The surface this binder covers has two parts: an exposed β-strand edge, and beside it a patch of short helices and loops where hydrophobic and charged side chains mix. It belongs to an HTH LytTR-type domain-containing protein from Paenibacillaceae, and the binder is an 87-residue minibinder.

Target sequence: MAGLAVQTRDLYEDFEVERDILFFKLGSHGQVSFHGQNYNLKKRMSADEVQTLTRHASFVRLKSDCYVNAGKVSSIEDDRLYFGAKDAKSLTVSKRQQQLVRERMGR

Starting binder: GKKKVFDKNDLIIELNKNQIKKIEKAVKVAKKAAKGKKLSKEETWLIVLKLLVDDEDRRILKFIFKKSPSTDYVVALKKIIKAYKAK

Every structure and every change in binding here comes from computation, not measurement. Residues are the binder's unless assigned to the target. At the start, Asp10, Ile12, Glu14 and Asn16, in and around strand 2, pair their backbones with target Arg44, Lys42, Asn40 and Asn38, while helix 3 lies across the neighbouring patch.

The first candidate puts leucine in place of Ile20, a helix 1 residue with no lasting target contact, and valine in place of Lys62, which from helix 3 hydrogen-bonds to the backbone of target Asp10 and rests on target Leu11. With both applied, predicted binding strengthens greatly, and this becomes the current lead. Val62 lies against target Tyr12 and Asp14, Arg59 also reaches that aspartate, and Leu20 stays out of the interface. Closer packing may help, but neither substitution is tested alone.

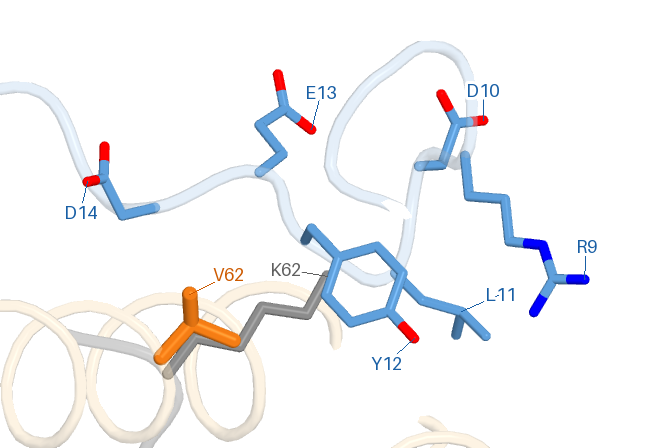
Valine (orange) in place of Lys62 (gray), with target residues Arg9 through Asp14 in blue. Only one of the repeated predictions is pictured each time, with dashes for its possible hydrogen bonds; the text follows the consensus of the predictions, so the two can differ.

Next come glutamate in place of Asp57, phenylalanine in place of Arg59 and histidine in place of Phe63, all in helix 3. Asp57 hydrogen-bonds to target Asn38, Arg59 forms a salt bridge with target Asp20, and Phe63 covers target Asp14, Phe15 and Leu41. For predicted binding, the set is highly detrimental. No reliable pose emerges, plausibly because a salt bridge and a hydrophobic contact are disturbed together.

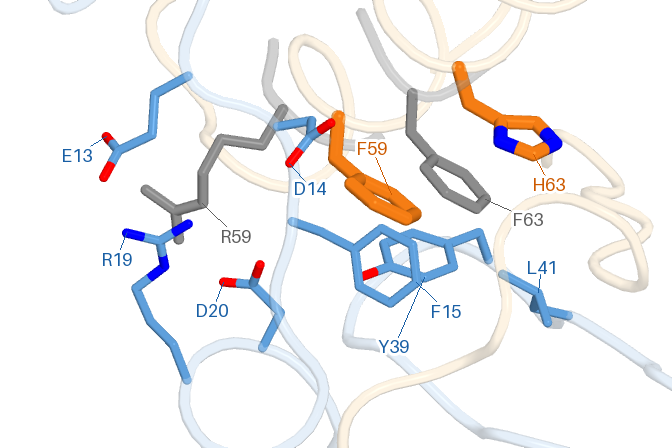
Phenylalanine in place of Arg59 and histidine in place of Phe63, overlaid on the earlier pose near target Phe15, Asp20 and Leu41.

In the same helix, lysine goes in place of Arg58, which touches target Leu11, and phenylalanine in place of Ile60, which sits against target Phe15 and Tyr39. The pair is predicted to weaken binding sharply. The binder cannot be placed with confidence, so contacts cannot tell us which substitution is responsible.

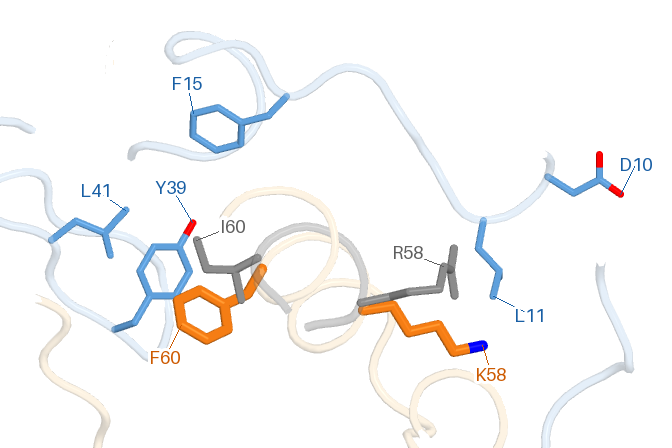
Lysine in place of Arg58 and phenylalanine in place of Ile60, near target Leu11, Phe15 and Tyr39.

On strand 2, methionine goes in place of Glu14, whose backbone pairs with target Asn40. In the model, this binder falls far short of the current lead. Its position becomes uncertain. Methionine could make the same backbone bond, so the contacts leave this unexplained, though an acid may suit a target strand rich in lysine and arginine.

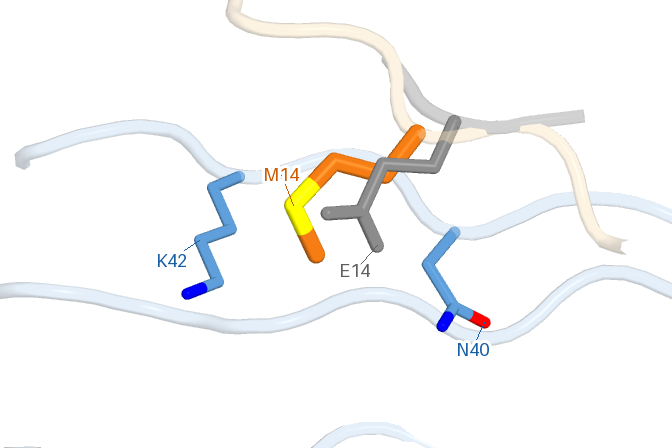
Methionine in place of Glu14, opposite target Asn40 and Lys42.

The next candidate has glutamate in place of Arg59, which bridges to target Asp20 and lies along target Glu13, Asp14 and Arg19. The variant shows much poorer predicted binding and has no dependable pose. Although target Arg19 is positive, its neighbours are acidic and probably repel a carboxylate.

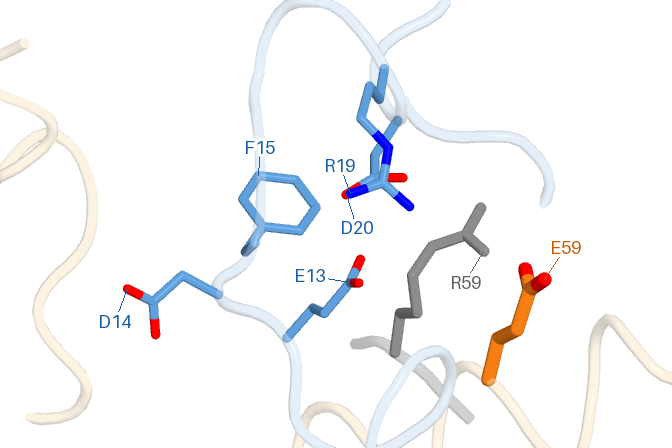
Glutamate in place of Arg59, among target Glu13, Asp14, Arg19 and Asp20.

Alanine in place of Glu56 comes with histidine in place of Asp57 and glutamine in place of Tyr73. Glu56 grazes target Asp20 and Tyr39, Asp57 bonds to target Asn38, and Tyr73, in helix 4, has no regular partner on the target. With these applied, binding is expected to weaken severely. The model finds no convincing arrangement; losing the Asp57 bond or unsettling the binder's fold could each contribute.

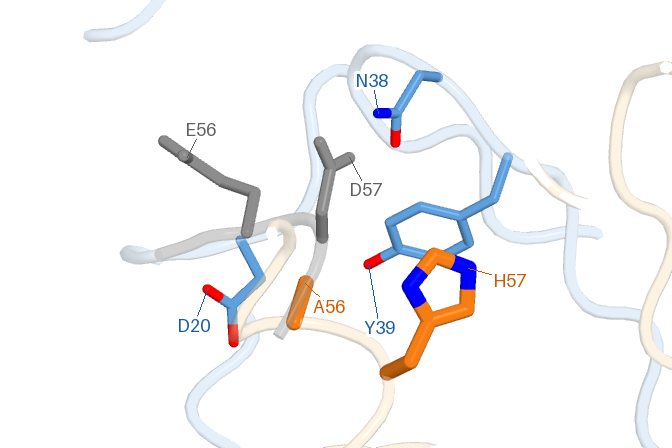
Alanine in place of Glu56 and histidine in place of Asp57, near target Asp20, Asn38 and Tyr39.

Another candidate combines threonine in place of Lys2, tryptophan in place of Asp10 and valine in place of Leu49. The loop residue Lys2 touches target Asn40, Asp10 holds target Arg44 by backbone bond and salt bridge, and Leu49, in helix 2, meets target Leu11 and Tyr12. The combination is very harmful to computed binding. Trp10 leans on target Arg44 with neither polar link, Thr2 disengages, Val49 keeps only target Leu11, and Arg58 loses that leucine. Fraying at the end of the strand pairing is one likely cost.

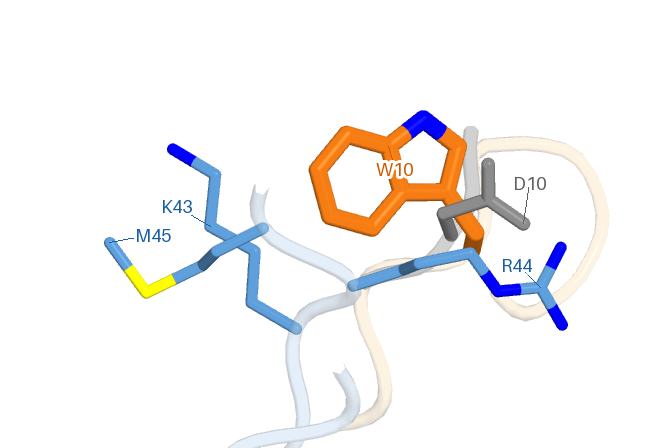
Tryptophan in place of Asp10, beside target Lys43, Arg44 and Met45.

Glycine in place of Arg59 changes the residue that spans target Glu13, Asp14, Arg19 and Asp20. The calculation predicts weaker binding. Gly59 only brushes target Phe15, and Leu49 and Arg58 lose their packing too. Simply removing the side chain has a cost, which suggests that arginine contributes actively.

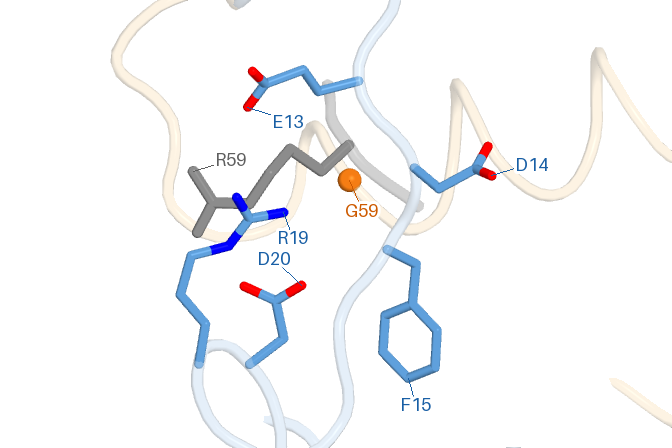
Glycine in place of Arg59, with target Glu13, Asp14, Phe15, Arg19 and Asp20.

In helix 2, histidine goes in place of Leu51, which makes no persistent target contact. This binder outperforms the current lead in the prediction and replaces it. His51 also stays off the target, but Trp45 now hydrogen-bonds to target Tyr12, Asp55 forms a salt bridge with target Arg9, and Glu56 meets target Asp20, while binder Leu11 loses its packing against target Leu41. The benefit looks indirect, perhaps through a change in how the helices settle.

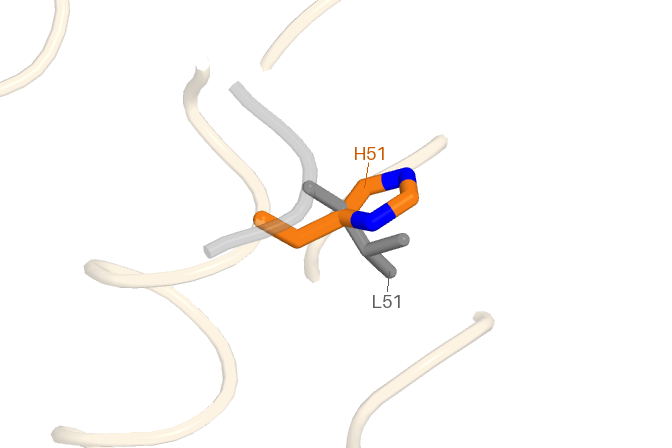
Histidine in place of Leu51, with no target residue near enough to draw.

Glycine in place of Arg59 is now paired with lysine in place of Val62. Here the arginine bridges to target Glu13 and Asp20, and the valine touches target Tyr12. The variant shows far poorer modelled binding, with no trustworthy pose. That fits the earlier cost of removing the arginine, though the lysine's share is unknown.

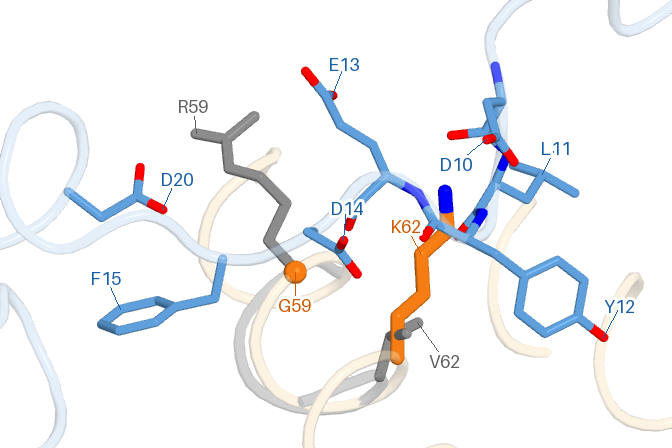
Glycine in place of Arg59 and lysine in place of Val62, overlaid on the earlier pose near target Tyr12, Glu13 and Asp20.

Isoleucine in place of Leu46 alters a helix 2 contact with target Tyr12. With it applied, predicted binding stays about the same, and the current lead is kept. Ile46 skims target Leu11 and Tyr12, and the bridge from Asp55 to target Arg9 disappears, so that bridge seems dispensable.

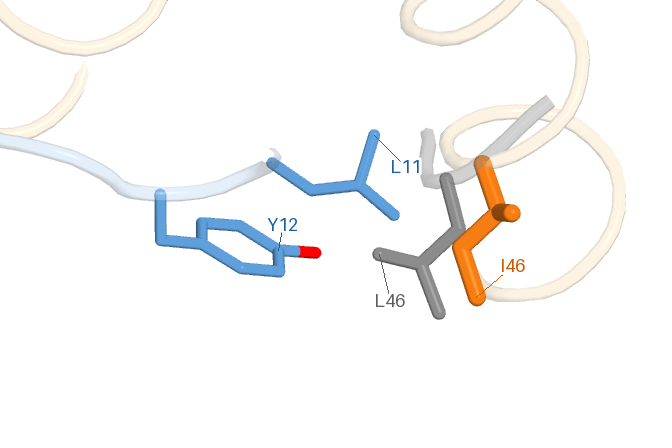
Isoleucine in place of Leu46, beside target Leu11 and Tyr12.

Then come glycine in place of Asp10, threonine in place of Leu52 and glutamine in place of Lys66. Asp10 pairs with target Arg44, Leu52 sits in a loop without a steady target contact, and Lys66, in helix 3, bonds to the backbone of target Tyr12 and bridges to target Asp14. For predicted binding, the trio is strongly detrimental. No clear pose results, possibly because two salt bridges go at once and glycine loosens the backbone.

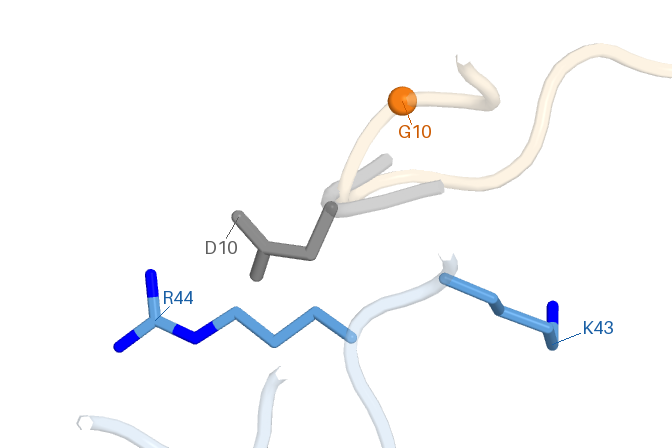
Glycine in place of Asp10, next to target Lys43 and Arg44.

The following candidate has tyrosine in place of Lys2, phenylalanine in place of Ile60 and lysine in place of Val62. Lys2 only just reaches target Asn40, Ile60 contacts target Phe15 and Tyr39, and Val62 touches target Tyr12. The set is predicted to strengthen binding, and all three substitutions enter the current lead. Tyr2 spreads over target Asn38, Tyr39, Asn40 and Lys89, Phe60 meets target Tyr39, and Lys62 bonds to the backbone of target Asp10 and Glu13. Glu14 gains a hydrogen bond to target Asn40 and a salt bridge to target Lys42, while Trp45 and Leu46 release target Tyr12. The tyrosine's broad contact is an attractive explanation, but it is not isolated. Phe60 and Lys62 each appeared in a losing candidate, so the accompanying substitutions evidently matter.

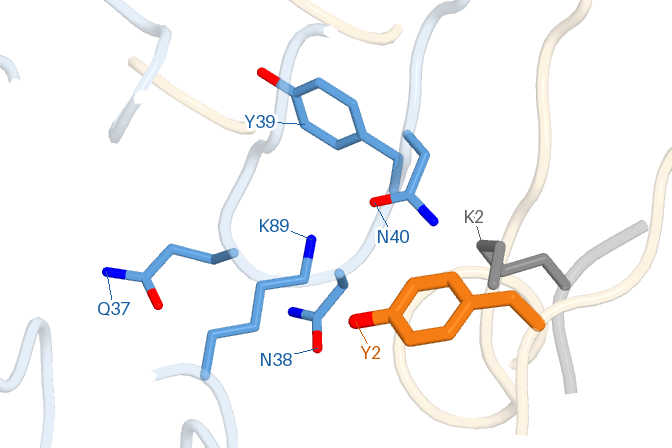
Tyrosine in place of Lys2, with target Gln37, Asn38, Tyr39, Asn40 and Lys89.

On this background, glycine goes in place of Asp10, isoleucine in place of Leu15 and glycine in place of Arg59. Asp10 pairs with target Arg44, Leu15 in strand 2 lightly touches target Asn38 and Tyr39, and Arg59 bridges to target Asp20. The modelled binder ranks far below the current lead. Gly10 loses the backbone bond, Ile15 behaves much as leucine did, Gly59 offers target Asp20 only a backbone hydrogen bond, and Glu14 loses its salt bridge. The glycines are the likelier causes.

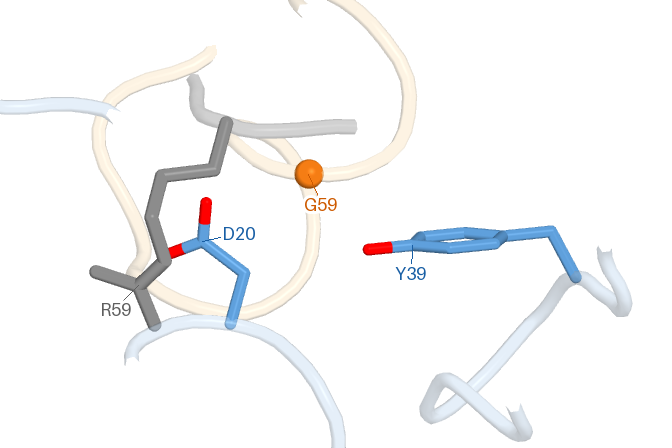
Glycine in place of Arg59 near target Asp20 and Tyr39, with the earlier binder overlaid on the new pose.

Tyrosine in place of Asn9 changes a loop residue that grazes target Lys43. The variant shows much poorer computed binding. Tyr9 makes the same faint contact, Leu49 and Lys62 gain packing against target Leu11, and Glu14 loses its bridge to target Lys42. That loss may contribute, but the local contacts do not explain so large a drop.

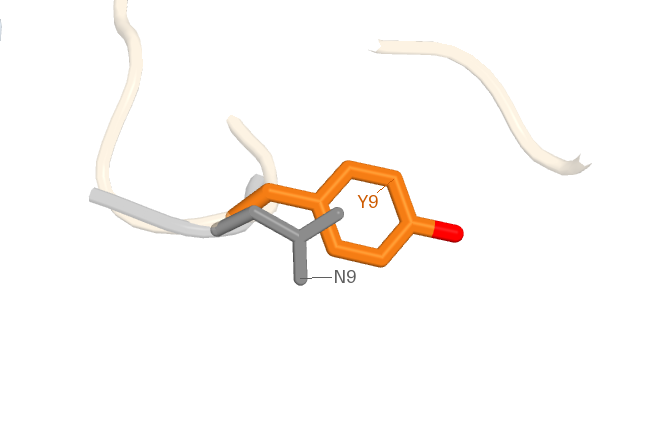
Tyrosine in place of Asn9, with no target residue close enough to show.

Next are glutamine in place of Glu14, asparagine in place of Glu56 and lysine in place of Arg59. The original residues form salt bridges with target Lys42, Lys72 and Asp20, respectively. With these substitutions, binding is expected to weaken greatly. The pose shifts and those bridges vanish, although Gln14 keeps its hydrogen bonds to target Asn40. Lys59 is left near the like charge of target Arg19, hinting that positive charge alone may not replace arginine's reach and flat guanidinium group.

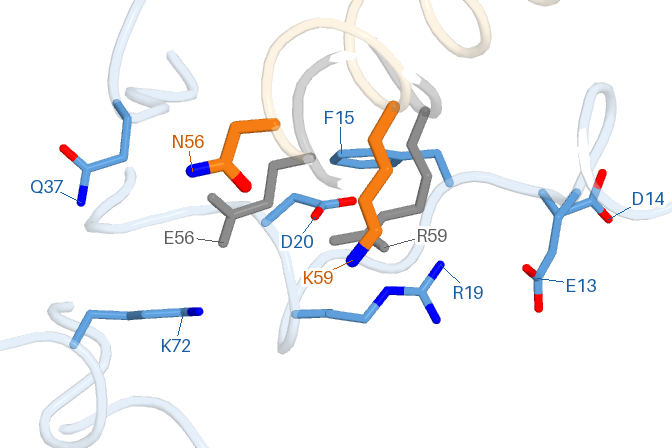
Lysine in place of Arg59 and asparagine in place of Glu56, near target Arg19, Asp20 and Lys72.

Aspartate in place of binder Leu11, which skims target Leu41, Lys42 and Lys43 from strand 2, comes with leucine in place of Glu42, a helix 2 residue outside the interface. For predicted binding, the pair is very damaging. Asp11 gains a salt bridge to target Lys43, but Lys67 now sits near that same positive charge, and Asp10 loses its backbone bond to target Arg44. Aspartate is a poor strand former, so the new bridge may come at the expense of pairing.

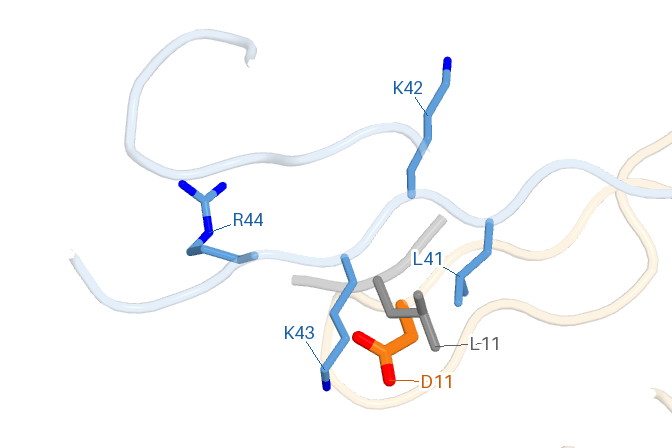
Aspartate in place of binder Leu11, facing target Leu41 through Arg44.

In helix 2, isoleucine goes in place of Leu46, now against target Val6, and tyrosine in place of Leu49, which brushes target Leu11. The pair is predicted to leave binding essentially unchanged and is not carried forward. Ile46 meets target Gln7, Tyr49 and Arg58 lie against target Tyr12, and Lys62 bridges to target Asp14. These extra contacts apparently bring no net gain.

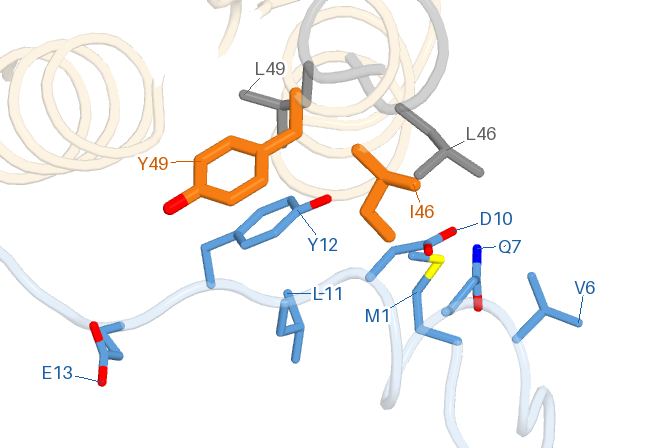
Isoleucine in place of Leu46 and tyrosine in place of Leu49, near target Val6, Gln7, Leu11 and Tyr12.

The best design overall carries tyrosine in place of Lys2, leucine in place of Ile20, histidine in place of Leu51 and phenylalanine in place of Ile60, with position 62 back to lysine. Its interface is modelled with confidence, and it is predicted to bind far better than the start.

Final binder: GYKKVFDKNDLIIELNKNQLKKIEKAVKVAKKAAKGKKLSKEETWLIVLKHLVDDEDRRFLKFIFKKSPSTDYVVALKKIIKAYKAK

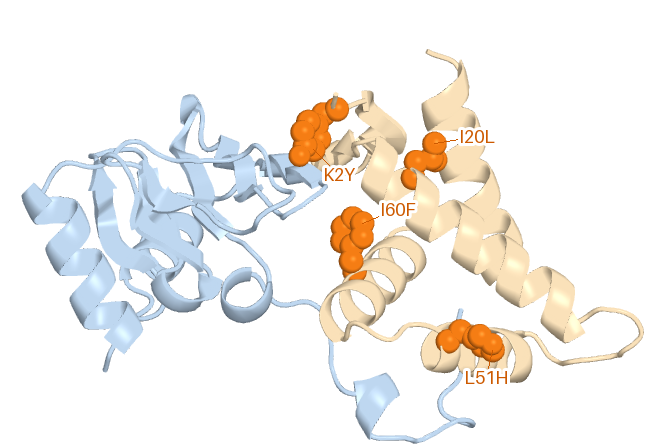
The final complex, with the target pale blue, the binder pale orange and the side chains that differ from the start as orange spheres.

The predictions favor a binder that pairs along the target strand from Asn38 to Arg44 through its own positions 10, 12, 14 and 16. They prefer acids at 10 and 14, facing target Arg44 and Lys42, and the best design keeps hydrophobic residues between them. On helix 3, the clearest preference is arginine at 59, reaching target Asp20. Aromatic rings at 2, 60 and 63 cover the surface around target Tyr39, Phe15 and Leu41, although their support comes only from combined substitutions.

The models accept leucine or isoleucine at 46 and, in suitable company, valine or lysine at 62, and they prefer histidine to leucine at 51 despite its lack of contact. They disfavor an acid or glycine at 59, methionine at 14, tyrosine at 9, and combinations that break the backbone bond to target Arg44, even when a new salt bridge is offered in return.